The target was a DUF5067 domain-containing protein from Aggregatibacter.

Target sequence: MKYFNLFTSLVLSSFLALSSVNAAEPKAKTTQPVQQSTKTKNTQEAALSQFKKSVDIHFEERDIVVDEDNQAYVLVKYSVENKSNKSIKSLYWIAAYLYDQQMIYSQDVPLNFAQPMAPKAKITVNLRIPFNQIPEQYRTLFTHLQEPIQVYSVARNVTFADGQQINVAN

Starting nanobody, numbered sequentially along the chain: EVQLVESGGGQVETGGSLRLSCQASGSPLSVYDVAWFRQRPGKEREFVATISSDGSLTTYGSSVKGRFTISRDNAKSTVYLQMNSLKPEDTAVYYCYAYGQEDDSWGQGTQVTVSS

Folding the sequences together gives this model.
């Protein structure tokens, strides 16, 4: 499994709503009950820590490619490593792309492995973004490879072959 | 919908120059980014260069950077590829490609042959 085309619907809305509403979401503001906010943040931090101990998702490069159907894409290459001692059945993250601290694009990356990803294995995951599906206002920035686009991997879930999961909400 | 026609291909000796044109009709070219791709014999299409809709940004493939220049004249609905210091490995069918406005369009291609 070298790459996966993404659905941009619900998870893009969740992350973009968080980035749009989160760009308006005040940092360090505590209008929510402190106990609820503190408890939620501690749970998320613990889950994220467990995810990062188990999975490493690293952006490598982006490139411009054309497939056999003559469709042009921005190809975004990631390396994914299973750092755990258990096989991974599925993995879910959000590929987030920022320019000048503003979200310009995101992709849901739900990977379901036909053969579970073995402990300590490392694979390449190639994500494709068709030229004509990039939002108009960001199309130029994204398709010009020398533009300094920041790439983030937002952890969501990993499910092991034994059925255990790590769920992260960011 | 945008329709594209390439021209300016032909045969040239190593070290020579050619200028390709991509003429648009059906829609204003000014709302599209435009790229050149090429298909060398037995190879898949590969990226050559792209230019933003207003001309402010250009990007080149590593094999052509410093030798090729992409430009556009939106008043004439035309994008150009100036190819200098041509090499035999530049022999290919060159395609222009307009992308944007939730659509994309390929031209039919123009042959460039660089003889030794």
């Amino acid at each position: 499994m070298k790459y996966f085309n993404l659905f941009t619907s619900l998870v893009l809305s969740s992350f973009l709503a968080l980035s749009s509403v989160n760009a308006a979401e005040p940092k360090a503001k505590t209008t929510q009950p402190v106990q609820q906010s503190t408890k939620t943040k501690n749970t998320q931090e613990a889950a994220l820590s467990q995810f990062k101990k188990s999975v490493d998702i690293h952006f490598e490069e982006r490139d411009i490619v054309v497939d056999e159907d003559n469709q042009a894409y921005v190809l975004v290459k990631y390396s994914v490593e299973n750092k755990s001692n258990k096989s991974i059945k599925s993995l879910y993250w959000i590929a987030a792309y920022l320019y000048d601290q503003q979200m310009i694009y995101s992709q849901d990356v739900p990977l379901n492995f036909a053969q579970p990803m073995a402990p300590k294995a490392k694979i390449t995951v190639n994500l494709r973004i068709p030229f004509n599906q990039i939002p108009e206002q960001y199309r130029t920035l994204f398709t010009h490879l020398q533009e300094p686009i920041q790439v983030y991997s937002v952890a969501r879930n990993v499910t092991f072959a034994d059925g255990q999961q790590i769920n992260v909400a960011n | 919908e945008v329709q594209l026609v390439e021209s300016g291909g032909g045969q040239v000796e190593t070290g020579g120059s050619l200028r390709l044109s991509c003429q648009a009709s059906g829609s204003p070219l000014s709302v599209y980014d435009v790229a050149w791709f090429r298909q060398r014999p037995g190879k898949e299409r590969e990226f050559v260069a792209t230019i933003s809709s207003d001309g402010s940004l250009t990007t080149y493939g590593s094999s052509v950077k410093g030798r090729f220049t992409i430009s556009r004249d939106n008043a004439k609905s035309t994008v150009y590829l100036q190819m200098n210091s041509l090499k035999p490995e530049d022999t290919a069918v060159y395609y222009c490609y307009a992308y944007g406005q939730e659509d994309d369009s390929w031209g039919q291609g123009t042959q460039v042959t660089v003889s030794s």

All structures and effects described here were computed, and none was confirmed by experiment.

## Mutant 1: positions 33 and 58

Changing the nanobody's Asp33 to Ile in CDR1 and Thr58 to His in CDR2 was predicted to impair binding relative to the starting design, the first reference. Asp33 had hydrogen bonded to the target's Thr140, which isoleucine's side chain cannot do, while Thr58 had only grazed the target's His144. The mutant could not be placed reliably, and neither mutation could be singled out.

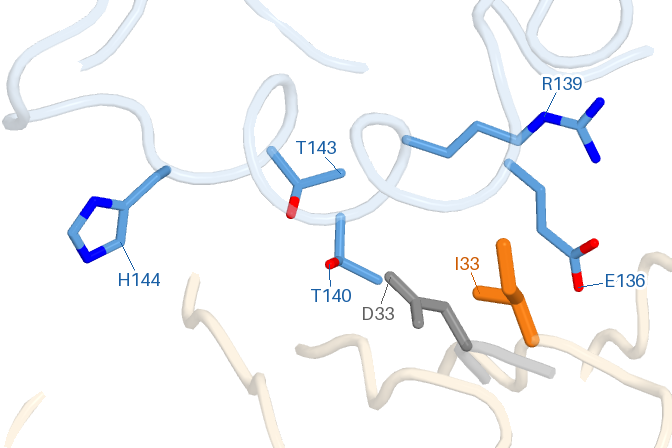
Asp33 to Ile near the target's Arg139, Thr140 and His144, with the old side chain gray, the new one orange and target residues blue. Only one of the repeated predictions is pictured each time, with dashes for its possible hydrogen bonds; a bond that most other predictions lack is treated as absent in the text.

## Mutant 2: positions 33 and 57

For Asp33 to Asn with Leu57 to Ser in CDR2, the predicted effect was negative. Asparagine kept aspartate's shape without its charge, and serine removed much of a side chain that had rested against the target's Thr140, His144 and Glu147. Either change could have accounted for the uncertain binding geometry that resulted.

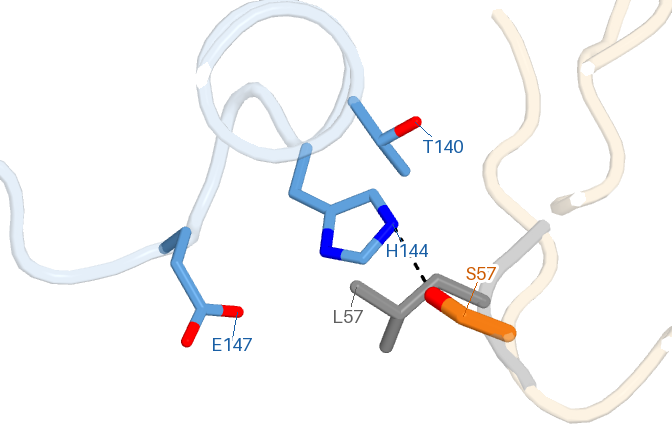
Leu57 to Ser beside the target's Thr140, His144 and Glu147.

## Mutant 3: position 33

Asp33 to Phe, made alone, was predicted to impair binding. No dependable complex emerged. A bulky ring had replaced the carboxylate bonded to the target's Thr140, suggesting that this site needed a polar partner, had little spare room, or both.

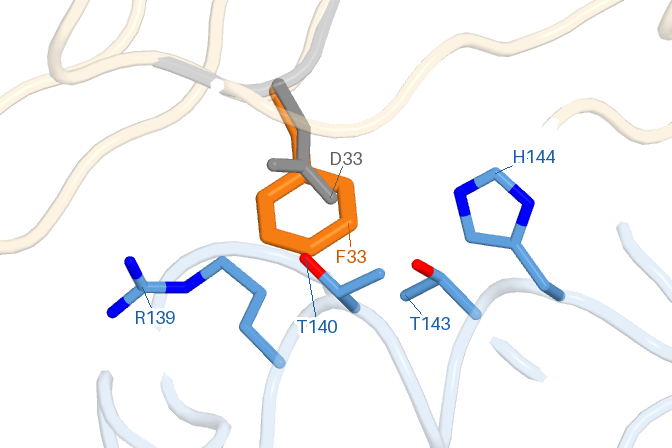
Asp33 to Phe, overlaid on the reference pose near the target's Arg139 and Thr140.

## Mutant 4: position 33

Asp33 to Ser also had a negative predicted effect, and its placement was unresolved. Serine is small and can hydrogen bond, so crowding could not explain every failure here. Reaching and holding the target's Thr140 probably required aspartate's length or charge.

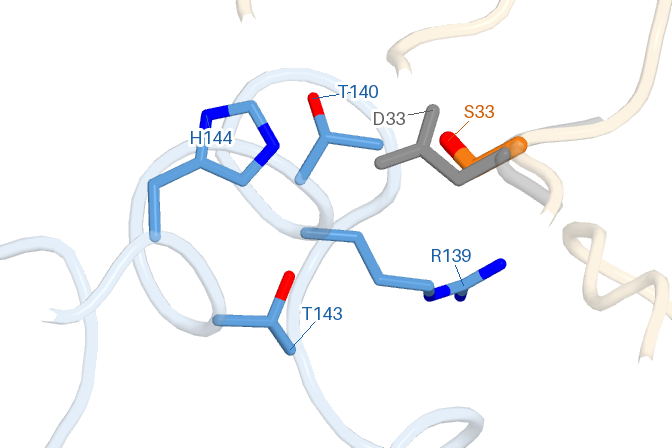
Asp33 to Ser near the target's Arg139, Thr140 and Thr143.

## Mutant 5: positions 52 and 99

Ser52 to Gly in CDR2 and Tyr99 to Phe in CDR3 were together predicted to impair binding. Ser52 had lain at the fringe of the target's Thr140 and His144, whereas Tyr99 had packed against its Phe131, Arg139 and Thr143 and hydrogen bonded to Thr143. The orientation became uncertain, perhaps through loss of the tyrosine hydroxyl or a glycine-loosened CDR2.

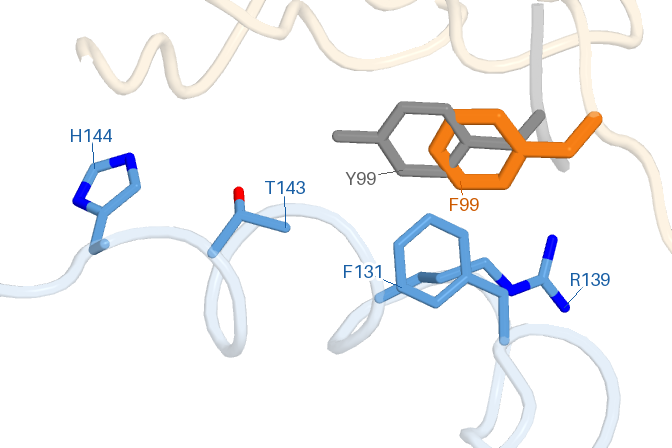
Tyr99 to Phe among the target's Phe131, Arg139 and Thr143.

## Mutant 6: position 58

The predicted effect of Thr58 to Ile was negative, with no trustworthy arrangement of the two proteins. Isoleucine retained threonine's branching but lacked its hydroxyl. Thr58 had only brushed the target's His144, so its contacts did not explain the result.

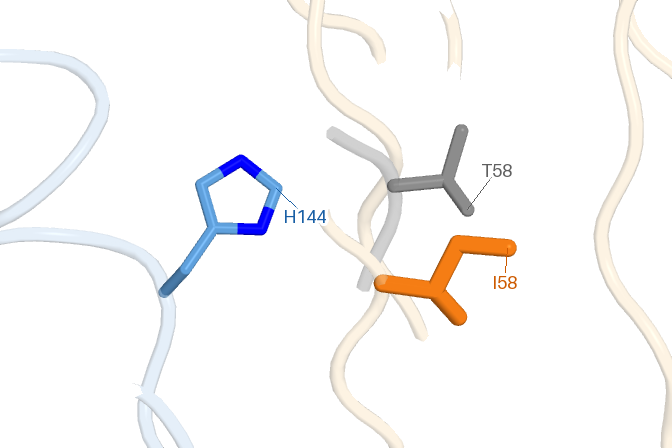
Thr58 to Ile near the target's His144.

## Mutant 7: position 99

Tyr99 to Ala was predicted to impair binding and left the complex poorly defined. It removed both the ring lying against the target's Phe131 and Arg139 and the hydrogen bond to its Thr143. This single mutation pointed to Tyr99 as an anchor, without separating the roles of ring and hydroxyl.

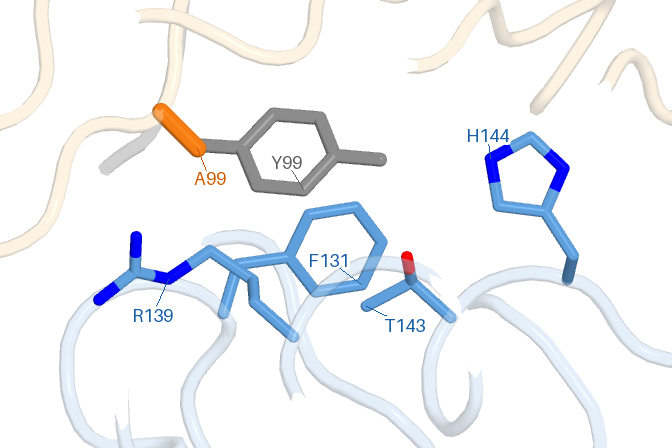
Tyr99 to Ala, overlaid on the reference pose beside the target's Phe131, Arg139 and Thr143.

## Mutant 8: position 59

With Thr59 to Leu in CDR2, the predicted effect was negative and the nanobody's position uncertain. Thr59 had both packed against and hydrogen bonded to the target's His144. Leucine was larger and had no hydroxyl, which suggested that this spot suited a small polar residue.

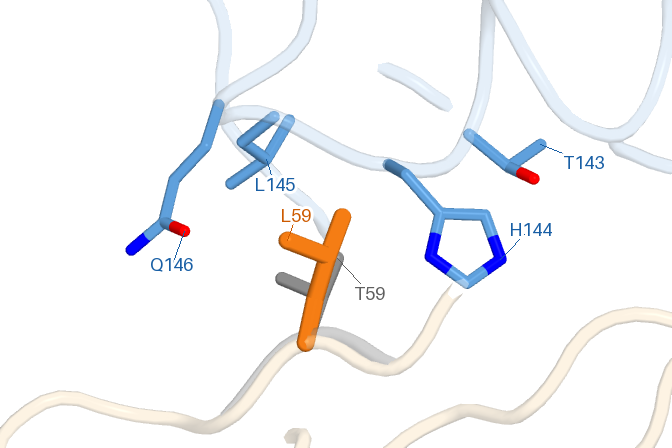
Thr59 to Leu, overlaid on the reference pose near the target's His144 and Leu145.

## Mutant 9: position 51

Ile51 to Leu in CDR2 was predicted to impair binding, again without a credible docked structure. Marginal contact between Ile51 and the target's His144 offered no explanation. This position usually faces a nanobody's core, so altered branching may have disturbed the support for CDR2.

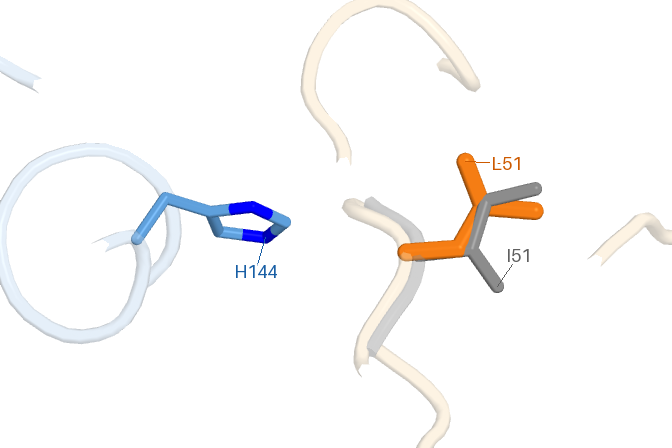
Ile51 to Leu, overlaid on the reference pose near the target's His144.

## Mutant 10: position 59

Thr59 to Ser was predicted to improve binding and became the reference. Serine still lay against the target's His144, but its hydrogen bond moved from that residue to the backbone of Leu145. Dropping the methyl group may have freed the hydroxyl to reorient. Elsewhere, the nanobody's Asp33 gained packing against Thr140 as Leu57 lost it, and the Gln101 backbone bonded to the target's Arg139.

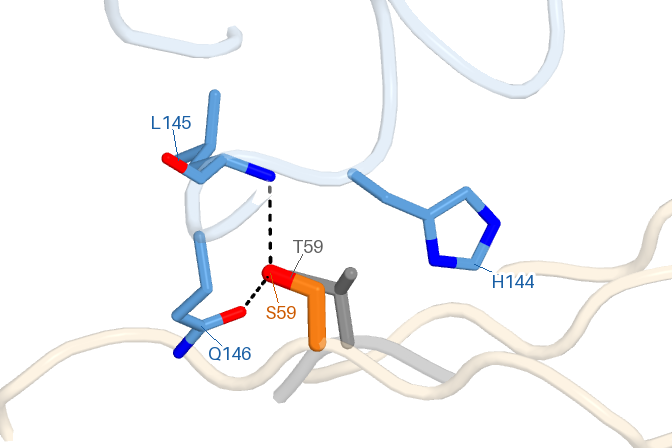
Thr59 to Ser beside the target's His144, Leu145 and Gln146.

## Mutant 11: positions 33 and 99

Combining Asp33 to Asn with Tyr99 to Phe had a strongly negative predicted effect. Both preserved shape, but they removed the charge facing the target's Thr140 and the hydroxyl near its Thr143. No convincing complex remained, suggesting that shape alone was insufficient at one or both sites.

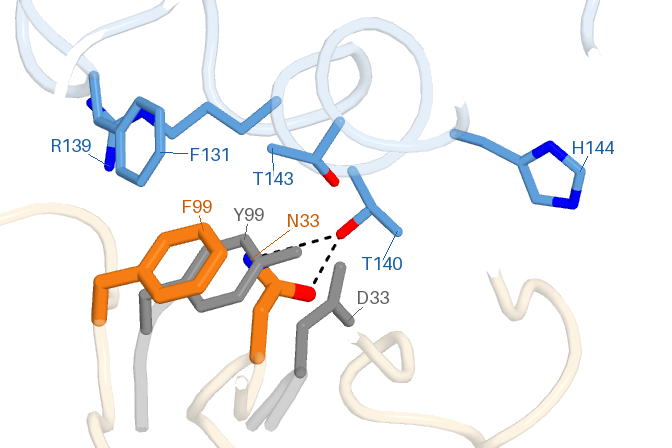
Asp33 to Asn and Tyr99 to Phe near the target's Phe131, Arg139, Thr140 and Thr143.

## Mutant 12: position 57

Leu57 to Asp was predicted to improve binding greatly, and it joined Ser59 in the reference. Leucine had packed against the target's His144 and Glu147; aspartate lay against Thr140 and His144 and hydrogen bonded to the histidine. A short carboxylate apparently suited these polar residues better than a hydrocarbon.

The nanobody also shifted. Its Asp33 gave up packing against the target's Thr140 for packing against Arg139 and a bond to the Thr140 backbone. Its Thr50 moved from His144 to Thr140, and Ser59 released Leu145.

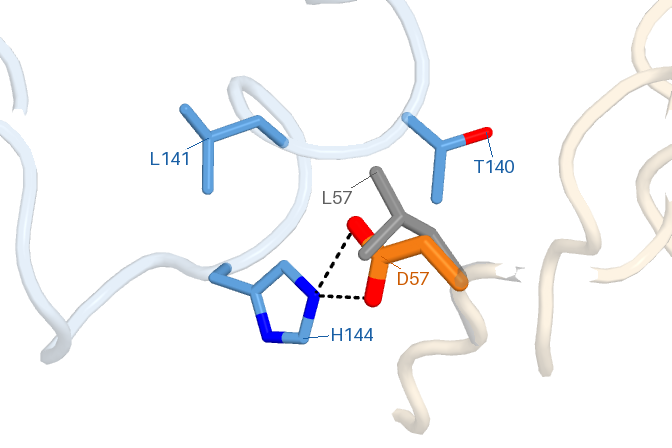
Leu57 to Asp near the target's Thr140, Leu141 and His144, with the old binder overlaid on the new pose.

## Mutant 13: positions 57 and 59

Asp57 to Ser, paired with the reversal Ser59 to Thr, was predicted to impair binding. Ser57 kept a hydrogen bond to the target's His144 but no longer packed against it or Thr140. Ser59 had by then been bonding to and packing against the target's Thr143, whereas Thr59 retained only His144. The nanobody moved, and its Asp33 lost the Thr140 backbone bond. Keeping a bond to His144 was evidently not enough.

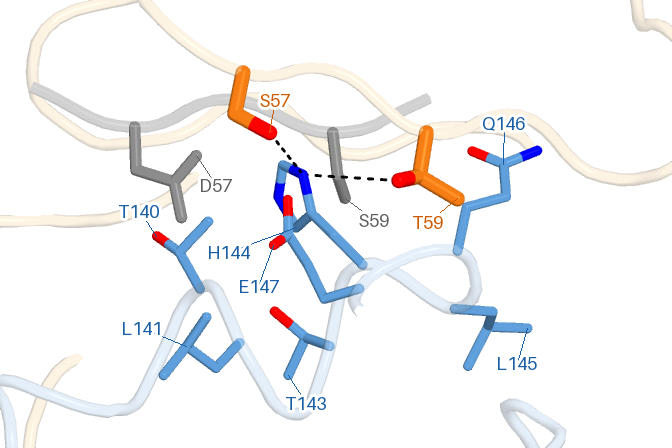
Asp57 to Ser and Ser59 to Thr beside the target's Thr140, Thr143 and His144.

## Mutant 14: positions 100 and 101

Gly100 to Ala and Gln101 to Lys in CDR3 had a positive predicted effect, and both entered the reference. Gln101 had hydrogen bonded to the target's Arg139 and Asn132 backbone; lysine merely skirted those residues, as did both glycine and alanine at 100. The gains lay elsewhere: the nanobody's Val31 backbone bonded to Arg139, and its Phe37 and Tyr97 packed against the target's Phe131. The pair may have helped CDR3 settle, though their contributions were not separated.

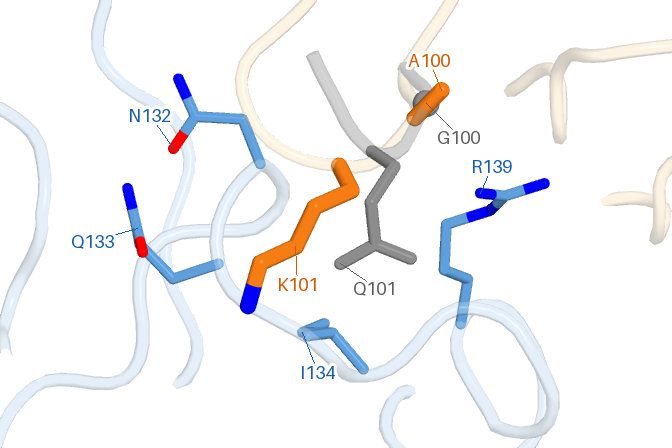
Gly100 to Ala and Gln101 to Lys near the target's Asn132 and Arg139, with the old binder overlaid on the new pose.

## Mutant 15: position 100

Ala100 to Asp was predicted to impair binding severely. Like alanine, aspartate hardly engaged the target's Asn132 or Arg139. However, the nanobody's Val31 backbone bond and Asp33 salt bridge to Arg139 disappeared, along with Asp33's bond to the Thr140 backbone. The added charge or bulk probably disturbed the arrangement around the arginine without supplying a replacement contact.

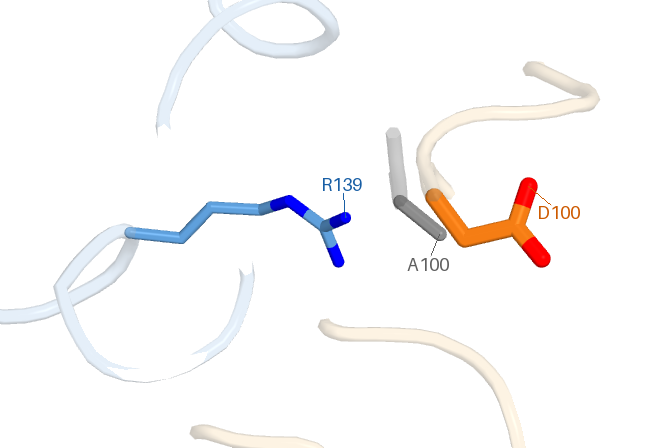
Ala100 to Asp near the target's Arg139.

## Mutant 16: positions 31 and 102

Val31 to Thr in CDR1 with Glu102 to Asp in CDR3 left predicted binding essentially unchanged, and neither was kept. Residue 31 still bonded to the target's Arg139 and residue 102 to its Asn132, both through the nanobody's backbone, which may explain the tolerance. A new hydrogen bond from Asp102 to the target's Gln133 brought no net benefit.

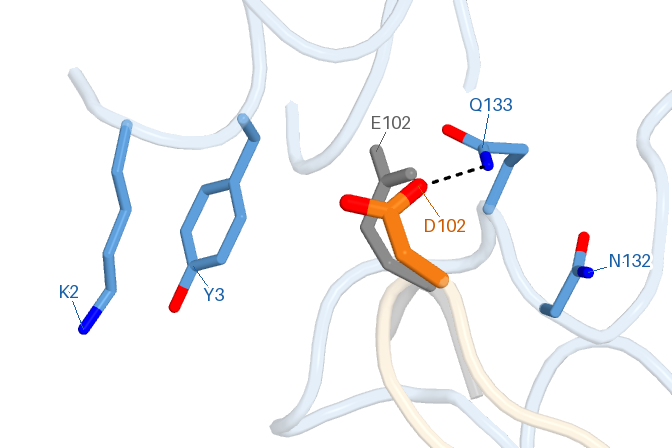
Glu102 to Asp beside the target's Asn132 and Gln133.

## Mutant 17: positions 57 and 99

The predicted effect of Asp57 to Glu with Tyr99 to Thr was strongly negative, and the binding mode was indeterminate. Glutamate lengthened the acid that had fitted against the target's Thr140 and His144. Threonine removed the ring that had contacted its Phe131 and Arg139. Given the Tyr99 to Ala result, losing tyrosine was a plausible cause, leaving glutamate's own effect unknown.

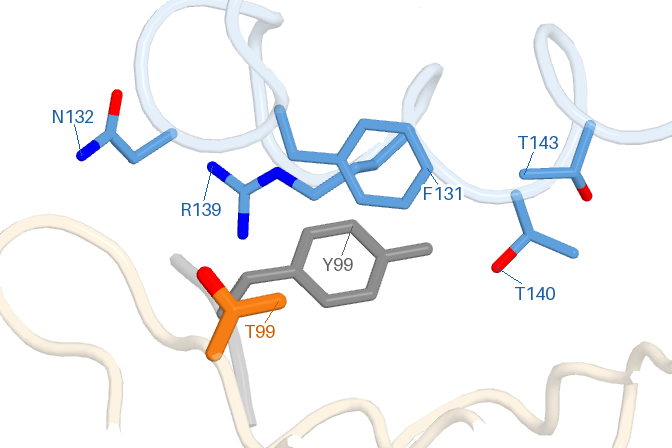
Tyr99 to Thr near the target's Phe131, Arg139 and Thr143.

## Mutant 18: positions 32 and 50

Tyr32 to Arg in CDR1 and Thr50 to Gly in CDR2 were predicted to improve binding, and both were retained. Tyr32 had grazed the target's Arg139, while arginine made no persistent contact. Glycine surrendered most of Thr50's packing against the target's Thr140, but the nanobody's Ile51 backbone now bonded to Thr140, and Asp57 to the target's Leu141 backbone. Removing a side chain may have let CDR2 approach this helix, although neither mutation was tested alone.

The gain came despite losing the Val31 bond and Asp33 salt bridge to Arg139, and Ser59's bond to the Thr143 backbone, so these were apparently dispensable here.

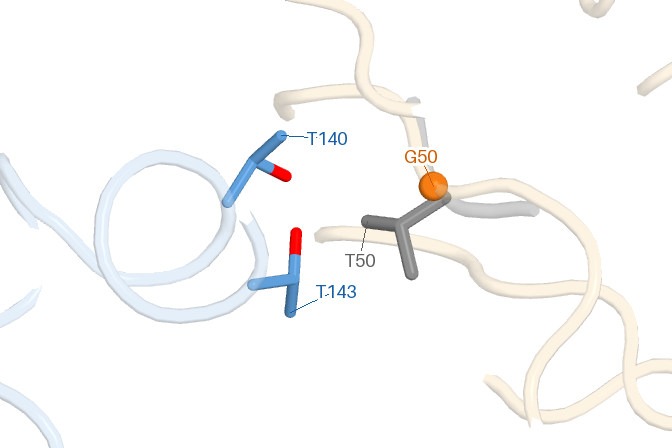
Thr50 to Gly beside the target's Thr140 and Thr143.

## What the predictions favored

Mutant 18 was the best design, with a confidently modelled interface and much better predicted binding than the start. It carried Arg32, Gly50, Asp57, Ser59, Ala100 and Lys101.

Final sequence: EVQLVESGGGQVETGGSLRLSCQASGSPLSVRDVAWFRQRPGKEREFVAGISSDGSDTSYGSSVKGRFTISRDNAKSTVYLQMNSLKPEDTAVYYCYAYAKEDDSWGQGTQVTVSS

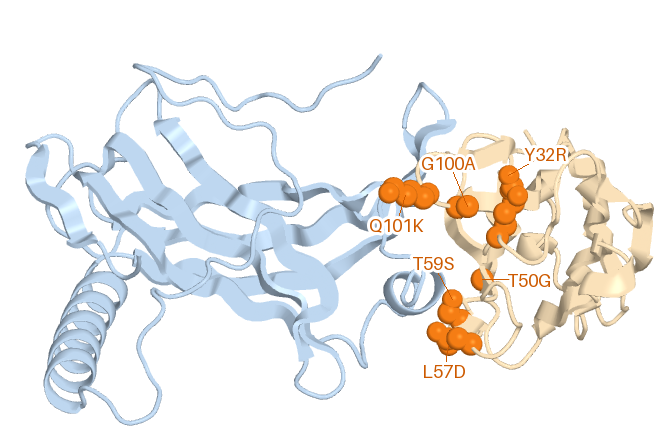
The final complex, with the target pale blue, the nanobody pale orange and side chains differing from the start as orange spheres.

Around the target's Arg139 to His144, the predictions favored short polar side chains. The nanobody's Asp33 bonded to Thr140, Asp57 to Leu141 and His144, and Ser59 to Thr143. Backbone groups at 51, 52 and 58 added bonds to Thr140 and His144, with glycine at 50 possibly making room.

The rest of the interface was largely aromatic. The nanobody's Tyr99 packed against the target's Phe131 and Arg139, and its Phe37, Phe47, Tyr97 and Trp106 covered Phe131 and the strand residues Ile64, Val66, Asn70 and Ala72. Of these aromatics, only Tyr99 was varied.

The predictions argued for keeping Asp33 and Tyr99, and against leucine at 57 or 59 and aspartate at 100. They also disfavored Ile51 to Leu and Thr58 to Ile, even though both positions had seemed peripheral at the start.